Fitting a nanobody to a hemerythrin-like protein

The target is a hemerythrin-like domain-containing protein from Ignavibacteriota: MQFLEWNDTYNIGVKEIDNQHRGLFDIISKLFTSRMVEPDGKYFFLTLNKFAEYAQVHFSTEERYMQEAQYPKFEEHQREHNLFIAQVLQYVREVQNKKPDIENKTLVFLKEWYLAHILGTDRDLEIFFKTKGFK

The starting binder is a nanobody of 121 residues: EVQLVESGGGTVQPGGSLRLSCEVSGTSVSNAFLGWDRQAPGKQRELVATIYPSGVTLYADSVKGRFAISRDKDKNTVYLEMNNLKPEDTAVYYCDVMVINPRERRARRSWGQGTQVTVSS

Computed backbone of the complex, before any changes:
């Protein structure tokens, strides 16, 4: 299973956020190939933990920009971030506990979420930031 | 064109149950992100439950263990089973569908007109 191919249309026009979106993309891509690199799951677990840490930093960055710009949908967007992090942390525990088929379930979830976040929720943010002149 | 028609709302007593239905046309429920949102008077619309194309479900903390989202691919319908209803569950409930178009690199979200749920003693 392949994750995605990067496309510059995924950028929203704010350099710090765009760099972090690429960073998340790169970590998820490593998760997709991780079982070919180390099939016993240790590399997958460590990489998933790095992903969770990076995602939390990224969400804090997005939330700071949203607060500075007084984004009207801030609470709705933050709620989506919180639900995602809770689910990722649950997957980290299940991977650690070696639950059956958990790596595939995690990969499918991350792919679906990334598409929904980049092409859905963050597109609303892109439109709003352009009206405020953020770059 | 995606169309959404909610039904199943009504008035119930605290502790009661309701089942909301949402018939979807114009797209398949098996390839979409599906959800239920609600809006109480004077409050912001909030996500209640969502089901991803893969079948993963997420719930707001306020409804975990009481509500269950599901879908029927044959009827192209999404459901919300609501149990142990409380006065704070009173709201208009909206079905939503988000479809990702990979060629356009865009997601399109559609909402129903809503169905009223009232929980009162």
């Amino acid at each position: 299973m392949q994750f995605l191919e990067w496309n510059d249309t995924y950028n929203i026009g704010v350099k710090e956020i765009d760099n972090q979106h690429r960073g998340l993309f790169d970590i998820i891509s490593k998760l997709f190939t991780s079982r070919m690199v180390e099939p016993d799951g240790k590399y997958f677990f460590l990489t998933l933990n790095k992903f969770a840490e990076y995602a939390q930093v990224h969400f804090s960055t997005e939330e700071r920009y949203m607060q500075e710009a007084q984004y009207p949908k801030f609470e709705e967007h933050q709620r989506e971030h919180n639900l995602f992090i809770a689910q990722v942390l649950q997957y980290v525990r299940e991977v650690q506990n070696k639950k059956p088929d958990i790596e595939n379930k995690t990969l499918v979830f991350l792919k679906e979420w990334y598409l929904a976040h980049i092409l859905g929720t963050d597109r609303d943010l892109e439109i709003f930031f352009k009206t405020k002149g953020f770059k | 064109e995606v169309q959404l028609v909610e039904s199943g709302g009504g008035t119930v007593q605290p502790g009661g149950s309701l089942r909301l239905s949402c018939e979807v046309s114009g797209t398949s429920v098996s390839n979409a992100f599906l959800g239920w949102d609600r809006q109480a008077p004077g409050k912001q619309r909030e996500l209640v439950a969502t089901i991803y194309p893969s079948g993963v479900t997420l719930y707001a903390d306020s409804v975990k263990g009481r509500f269950a989202i599901s879908r029927d691919k044959d009827k192209n319908t999404v459901y919300l089973e609501m149990n142990n209803l409380k006065p704070e569950d009173t709201a208009v409930y909206y079905c939503d569908v988000m479809v990702i178009n990979p060629r356009e690199r865009r997601a399109r979200r559609s909402w129903g007109q809503g169905t009223q749920v009232t929980v009162s003693s």

The site is mostly helical. The binder's CDR1 and CDR2 loops gather around target Glu112, with CDR2 also reaching Gln87, Phe109 and Trp113. CDR3 covers target Leu115, Ala116 and Leu119 and extends to Asn7 and Tyr10. Numbering is sequential along each chain and follows no antibody scheme.

All structures and binding outcomes here are computed predictions, not measurements. Each step modifies the running best, initially the starting design.

How do arginine in place of Pro53, tyrosine in place of Val56 and valine in place of Arg106 alter the way the binder recognises the target? In CDR2, Pro53 rests on target Glu112 and Val56 grazes Tyr91 and Phe109. In CDR3, Arg106 brushes target Leu119.

Result: Predicted recognition worsens sharply, and no reliable binding arrangement emerges. Larger side chains may crowd CDR2, but no single substitution can be blamed.

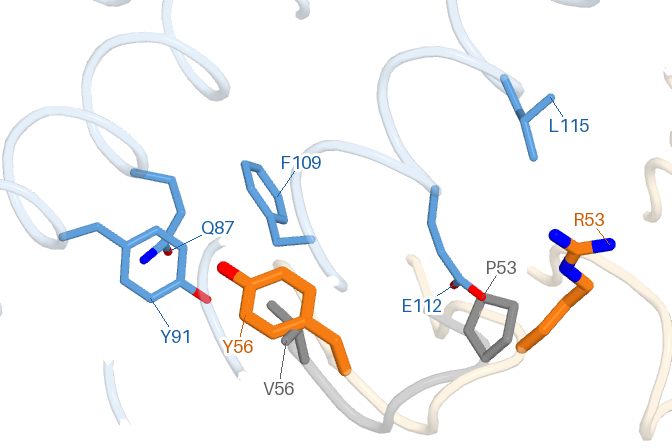
Tyrosine in place of Val56 and arginine in place of Pro53, with old side chains gray, new ones orange, and target residues including Tyr91, Phe109 and Glu112 blue. Throughout, dashed lines are the polar contacts of just the one model drawn; the text follows the consensus of the predictions, so the two can differ.

If tyrosine in place of Phe33 were adopted, would it be worth keeping? This CDR1 phenylalanine lies against target Glu112 and Ala116.

Result: Yes, predicted binding improves, and Tyr33 is carried forward. It keeps those contacts and adds a hydrogen bond to the backbone of Glu112. The added hydroxyl probably helps by finding a partner where the ring already sits.

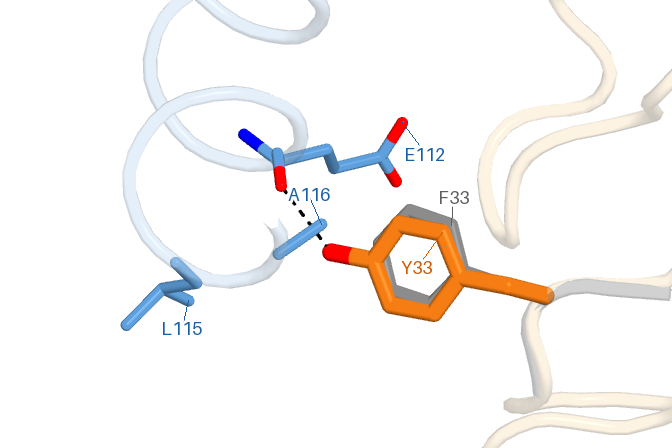
Tyrosine in place of Phe33, beside target Glu112, Leu115 and Ala116.

Is the variant with phenylalanine in place of Tyr59 a poorer binder than the running best? This CDR2 tyrosine only skims target Leu83.

Result: No, it is predicted to be about equivalent, and Tyr59 stays. Phenylalanine meets Leu83 just as lightly, suggesting that the hydroxyl matters little here.

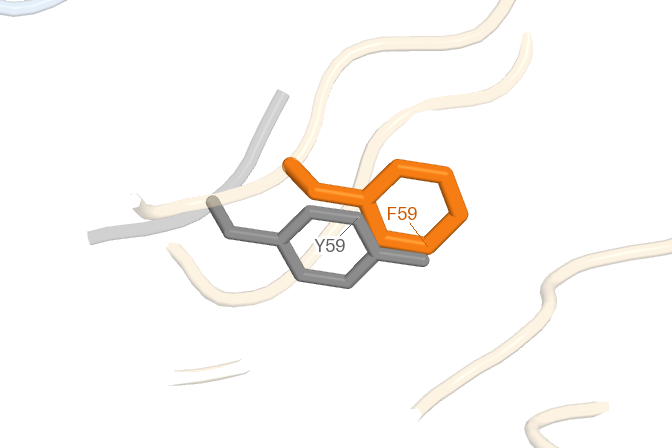
Phenylalanine in place of Tyr59, with no target residue near enough to draw.

Were the binder to carry histidine in place of Ser54, serine in place of Thr57 and proline in place of Ile100, how would it fare? In CDR2, Ser54 hydrogen-bonds to target Glu112 through both backbone and side chain, while Thr57 grazes Gln87. In CDR3, Ile100 sits against target Leu115 and Ala116.

Result: Likely far worse than the running best, with no dependable complex predicted. Histidine may be too bulky, or proline may distort CDR3, but this step cannot separate the effects.

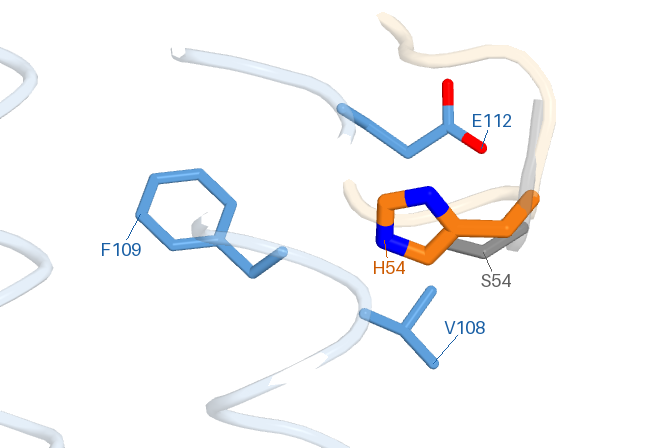
Histidine in place of Ser54, beside target Val108, Phe109 and Glu112.

With only serine in place of Ile100, does the binder hold the target more or less avidly? The isoleucine presents a hydrophobic side chain to target Leu115 and Ala116.

Result: Much less avidly, the prediction suggests, and the binder can no longer be placed with confidence. A small polar serine probably cannot cover this nonpolar patch. Ile100 stays.

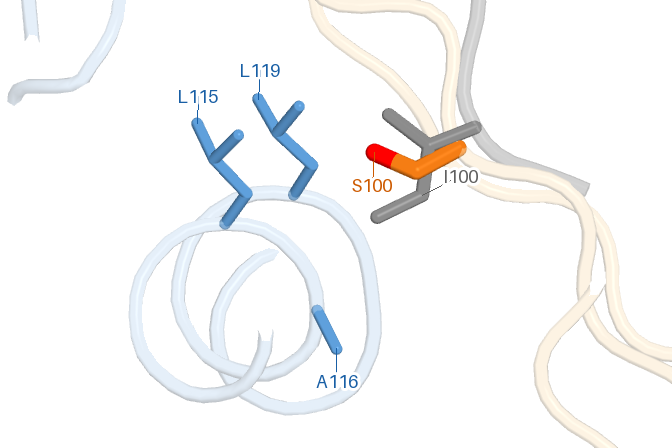
Serine in place of Ile100, beside target Leu115, Ala116 and Leu119.

How does leucine in place of Tyr52 alter recognition? This CDR2 tyrosine nestles against target Phe109, Glu112 and Trp113.

Result: Predicted recognition becomes much worse. Leucine still meets Phe109 and Glu112 but misses Trp113, and binder Val56 loses the packing it has against Phe109 in the running best. Hydrophobic character alone seems insufficient without the ring's reach.

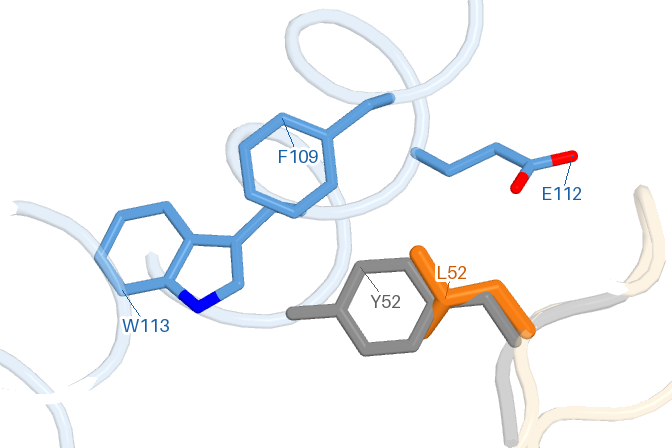
Leucine in place of Tyr52, beside target Phe109, Glu112 and Trp113.

Would glutamine in place of Tyr52 be worth keeping? It puts a flexible amide where the ring meets target Phe109, Glu112 and Trp113.

Result: No, modelled binding declines steeply. Glutamine also retains Phe109 and Glu112 while losing Trp113, so a polar tip apparently cannot replace a broad aromatic surface.

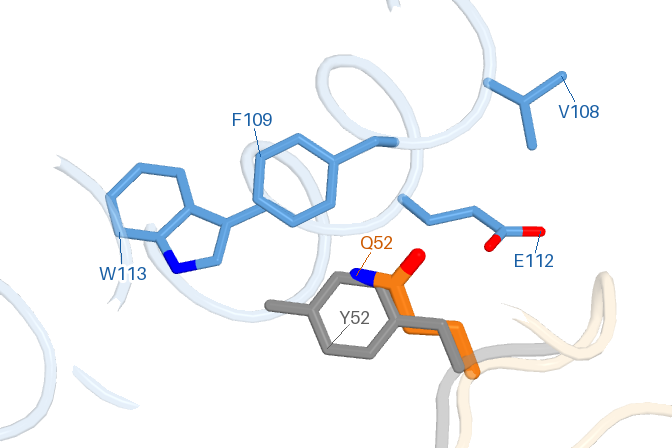
Glutamine in place of Tyr52, beside target Val108, Phe109, Glu112 and Trp113.

Is the variant with glycine in place of Arg105 a poorer binder? In the running best, this CDR3 arginine lies along target Asn7 and Tyr10 and hydrogen-bonds to Thr9.

Result: No, it is predicted to bind better and becomes the running best. The binder's backbone now forms hydrogen bonds from Gly105 to target Arg123, Pro102 to target Tyr10, and Arg103 to target Asn7, although binder Val56 loses its packing with Phe109. Glycine's small size and flexibility may let the loop settle against the target, outweighing the lost side-chain contacts.

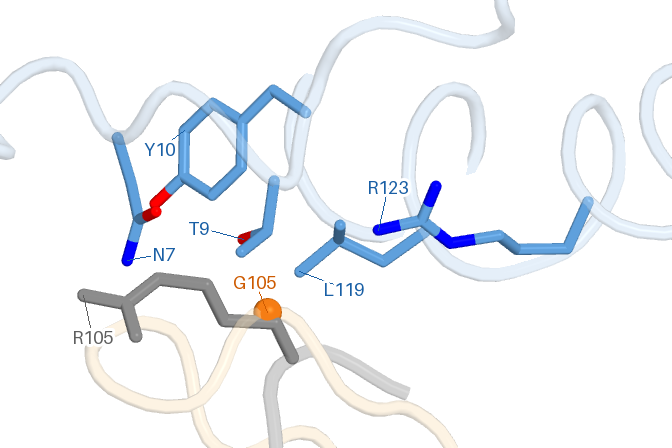
Glycine in place of Arg105, with target Asn7, Thr9, Tyr10, Leu119 and Arg123.

Were the binder to carry alanine in place of Ser54, how would it fare? Both the serine's hydroxyl and its backbone bond to target Glu112.

Result: It is predicted to be on par with the running best, so Ser54 stays. Alanine preserves the backbone bond, and binder Val56 regains its contact with target Phe109. The hydroxyl appears dispensable.

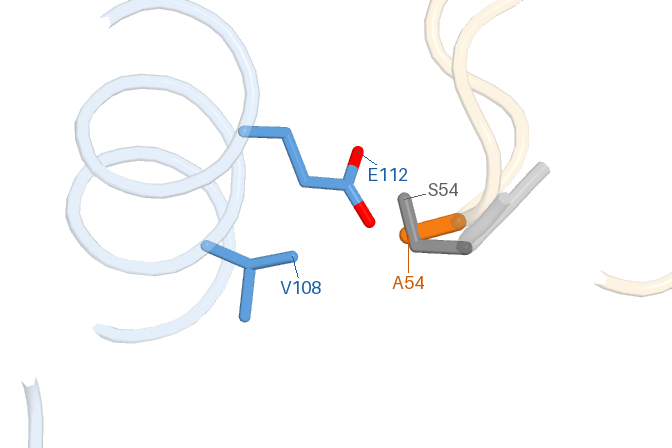
Alanine in place of Ser54, beside target Val108 and Glu112.

With threonine in place of Ser54, is binding more or less avid? This adds a methyl group to the side chain that bonds to target Glu112.

Result: Far less avid, according to the prediction. Yet threonine keeps the hydrogen bonds and adds contact with target Val108, while binder Val56 settles against Phe109. The contacts do not explain the loss, though a branched side chain might strain a tight turn.

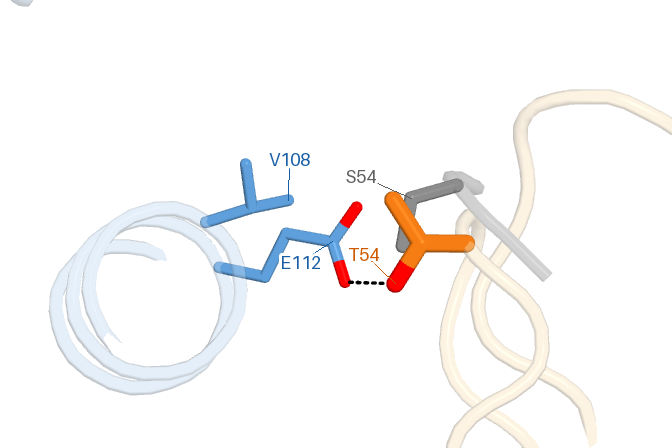
Threonine in place of Ser54, beside target Val108 and Glu112.

How does isoleucine in place of Tyr52 change recognition? A branched aliphatic group replaces the ring that touches target Phe109, Glu112 and Trp113.

Result: Computed recognition worsens. Isoleucine holds Phe109 and Glu112, and binder Val56 gains contact with Phe109, but this apparently cannot make up for losing Trp113.

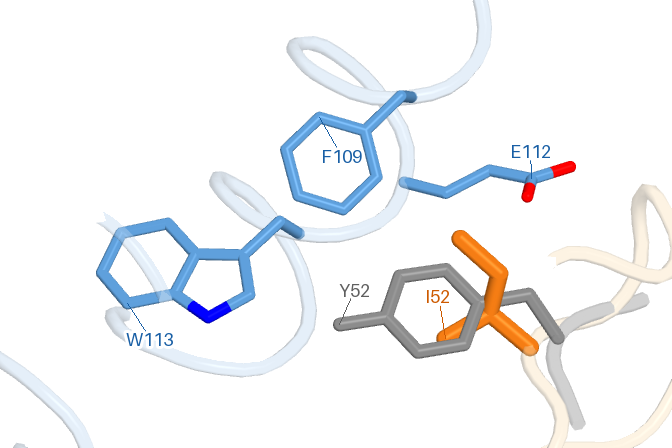
Isoleucine in place of Tyr52, beside target Phe109, Glu112 and Trp113.

If aspartate in place of Ser54 were adopted, would it be worth keeping? The serine is a neutral hydrogen-bond partner for target Glu112.

Result: No, predicted binding falls sharply. The binder shifts, and Asp54 instead touches and hydrogen-bonds to target Tyr43. Binder Tyr52 loses its packing with Glu112, while Pro102 loses its bond to target Tyr10 and its contact with Leu115. Repulsion between Asp54 and Glu112 plausibly adds to the cost of a larger side chain.

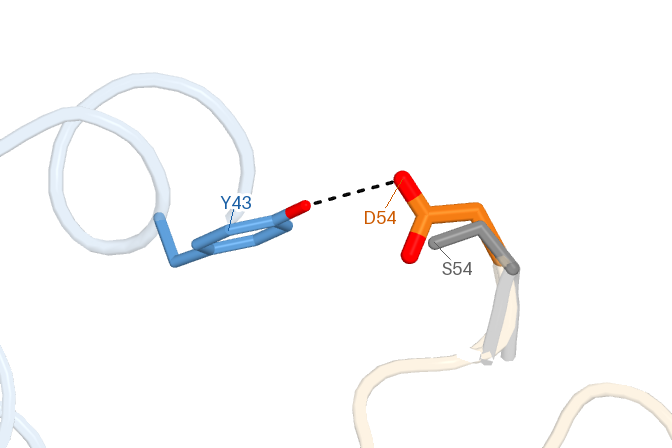
Aspartate in place of Ser54 near target Tyr43, with the old binder laid onto the new pose.

Is a variant with leucine in place of Met98, phenylalanine in place of Pro102 and leucine in place of Arg103 a poorer binder? In CDR3, Met98 touches target Ala116 and Pro102 touches Leu115. The backbones of Pro102 and Arg103 bond to target Tyr10 and Asn7, respectively.

Result: Yes, it is predicted to be poorer. Phe102 still meets Leu115, but those backbone bonds vanish, Leu98 only grazes Ala116, and binder Ile100 loses its packing there. A new bond between the backbones of binder Ala107 and target Leu119 seems too little compensation. The combined substitutions may reshape the loop.

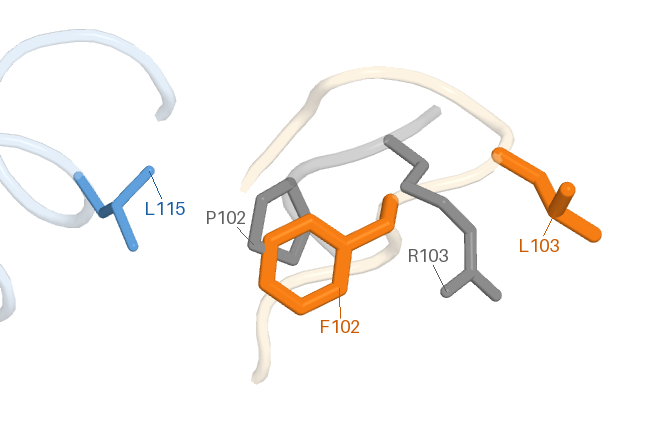
Phenylalanine in place of Pro102 and leucine in place of Arg103 near target Leu115, with the old binder laid onto the new pose.

Were the binder to carry arginine in place of Tyr52, how would it fare? The tyrosine contacts acidic Glu112 as well as aromatic Phe109 and Trp113 on the target.

Result: It is expected to fare far worse. Arginine only brushes Glu112, and binder Pro53 loses its packing against that residue. An opposite charge seems a poor substitute for aromatic contact.

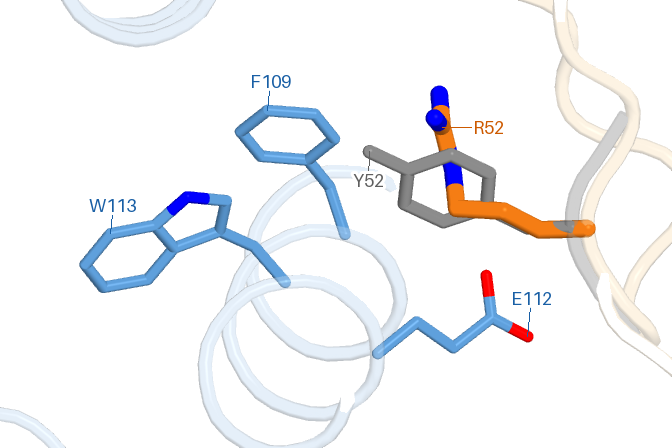
Arginine in place of Tyr52, beside target Phe109, Glu112 and Trp113.

With asparagine in place of Tyr33, isoleucine in place of Pro53 and asparagine in place of Arg103, is binding more or less avid? Tyr33 lies against target Glu112 and Ala116 and bonds to the Glu112 backbone. Pro53 also touches Glu112, and the Arg103 backbone bonds to target Asn7.

Result: More avid, the prediction suggests, and all three are carried forward. Asn33 only skims Glu112 and Ala116, Ile53 grazes Glu112, and Asn103 keeps the bond to Asn7. Binder Val56 regains contact with target Phe109. These contacts do not readily explain the gain, and no substitution can be credited alone, but the Tyr33 hydrogen bond is evidently unnecessary in this combination.

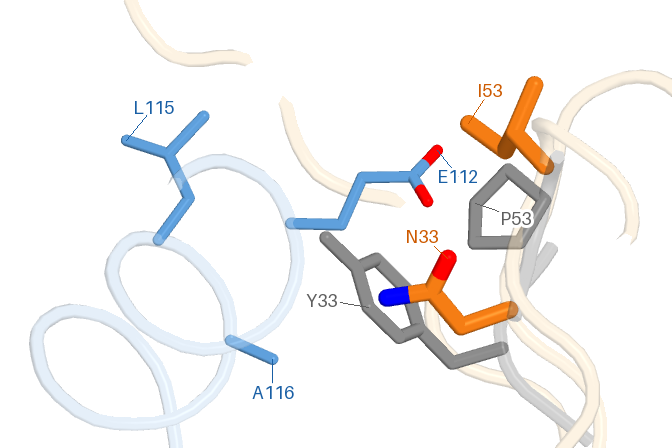
Asparagine in place of Tyr33 and isoleucine in place of Pro53, beside target Glu112, Leu115 and Ala116.

The overall best design carries Asn33, Ile53, Asn103 and Gly105. Its interface is confidently modelled, and it is predicted to bind far better than the start: EVQLVESGGGTVQPGGSLRLSCEVSGTSVSNANLGWDRQAPGKQRELVATIYISGVTLYADSVKGRFAISRDKDKNTVYLEMNNLKPEDTAVYYCDVMVINPNEGRARRSWGQGTQVTVSS

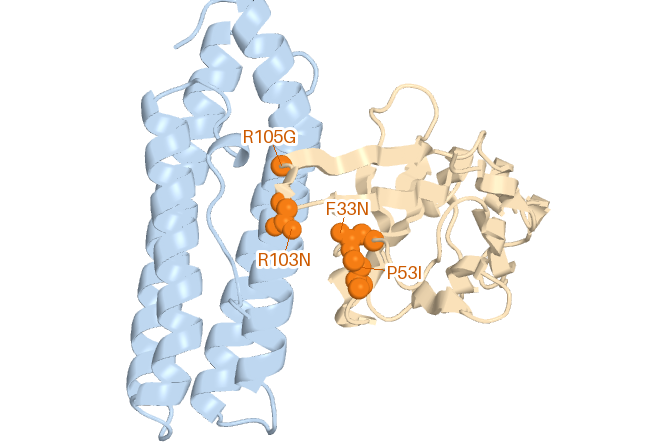
The final complex, with the target pale blue, the binder pale orange and side chains that differ from the start as orange spheres.

What does this target want from a binder? The predictions favor tyrosine at binder position 52, spanning target Phe109, Glu112 and Trp113, and hydrophobic isoleucine at 100, covering target Leu115 and Ala116. Position 54 suits a small serine or alanine whose backbone can bond to Glu112. In CDR3, they favor glycine at 105, in a loop that retains Met98 and Pro102 and offers its backbone to target Asn7, Tyr10 and Arg123.

Binder positions 33, 53, 59 and 103 allow some variation, although changes at 53 and 103 are tested only in combinations. The choices to avoid, by these predictions, are nonaromatic residues at 52, branched or acidic ones at 54, and a small polar side chain at 100.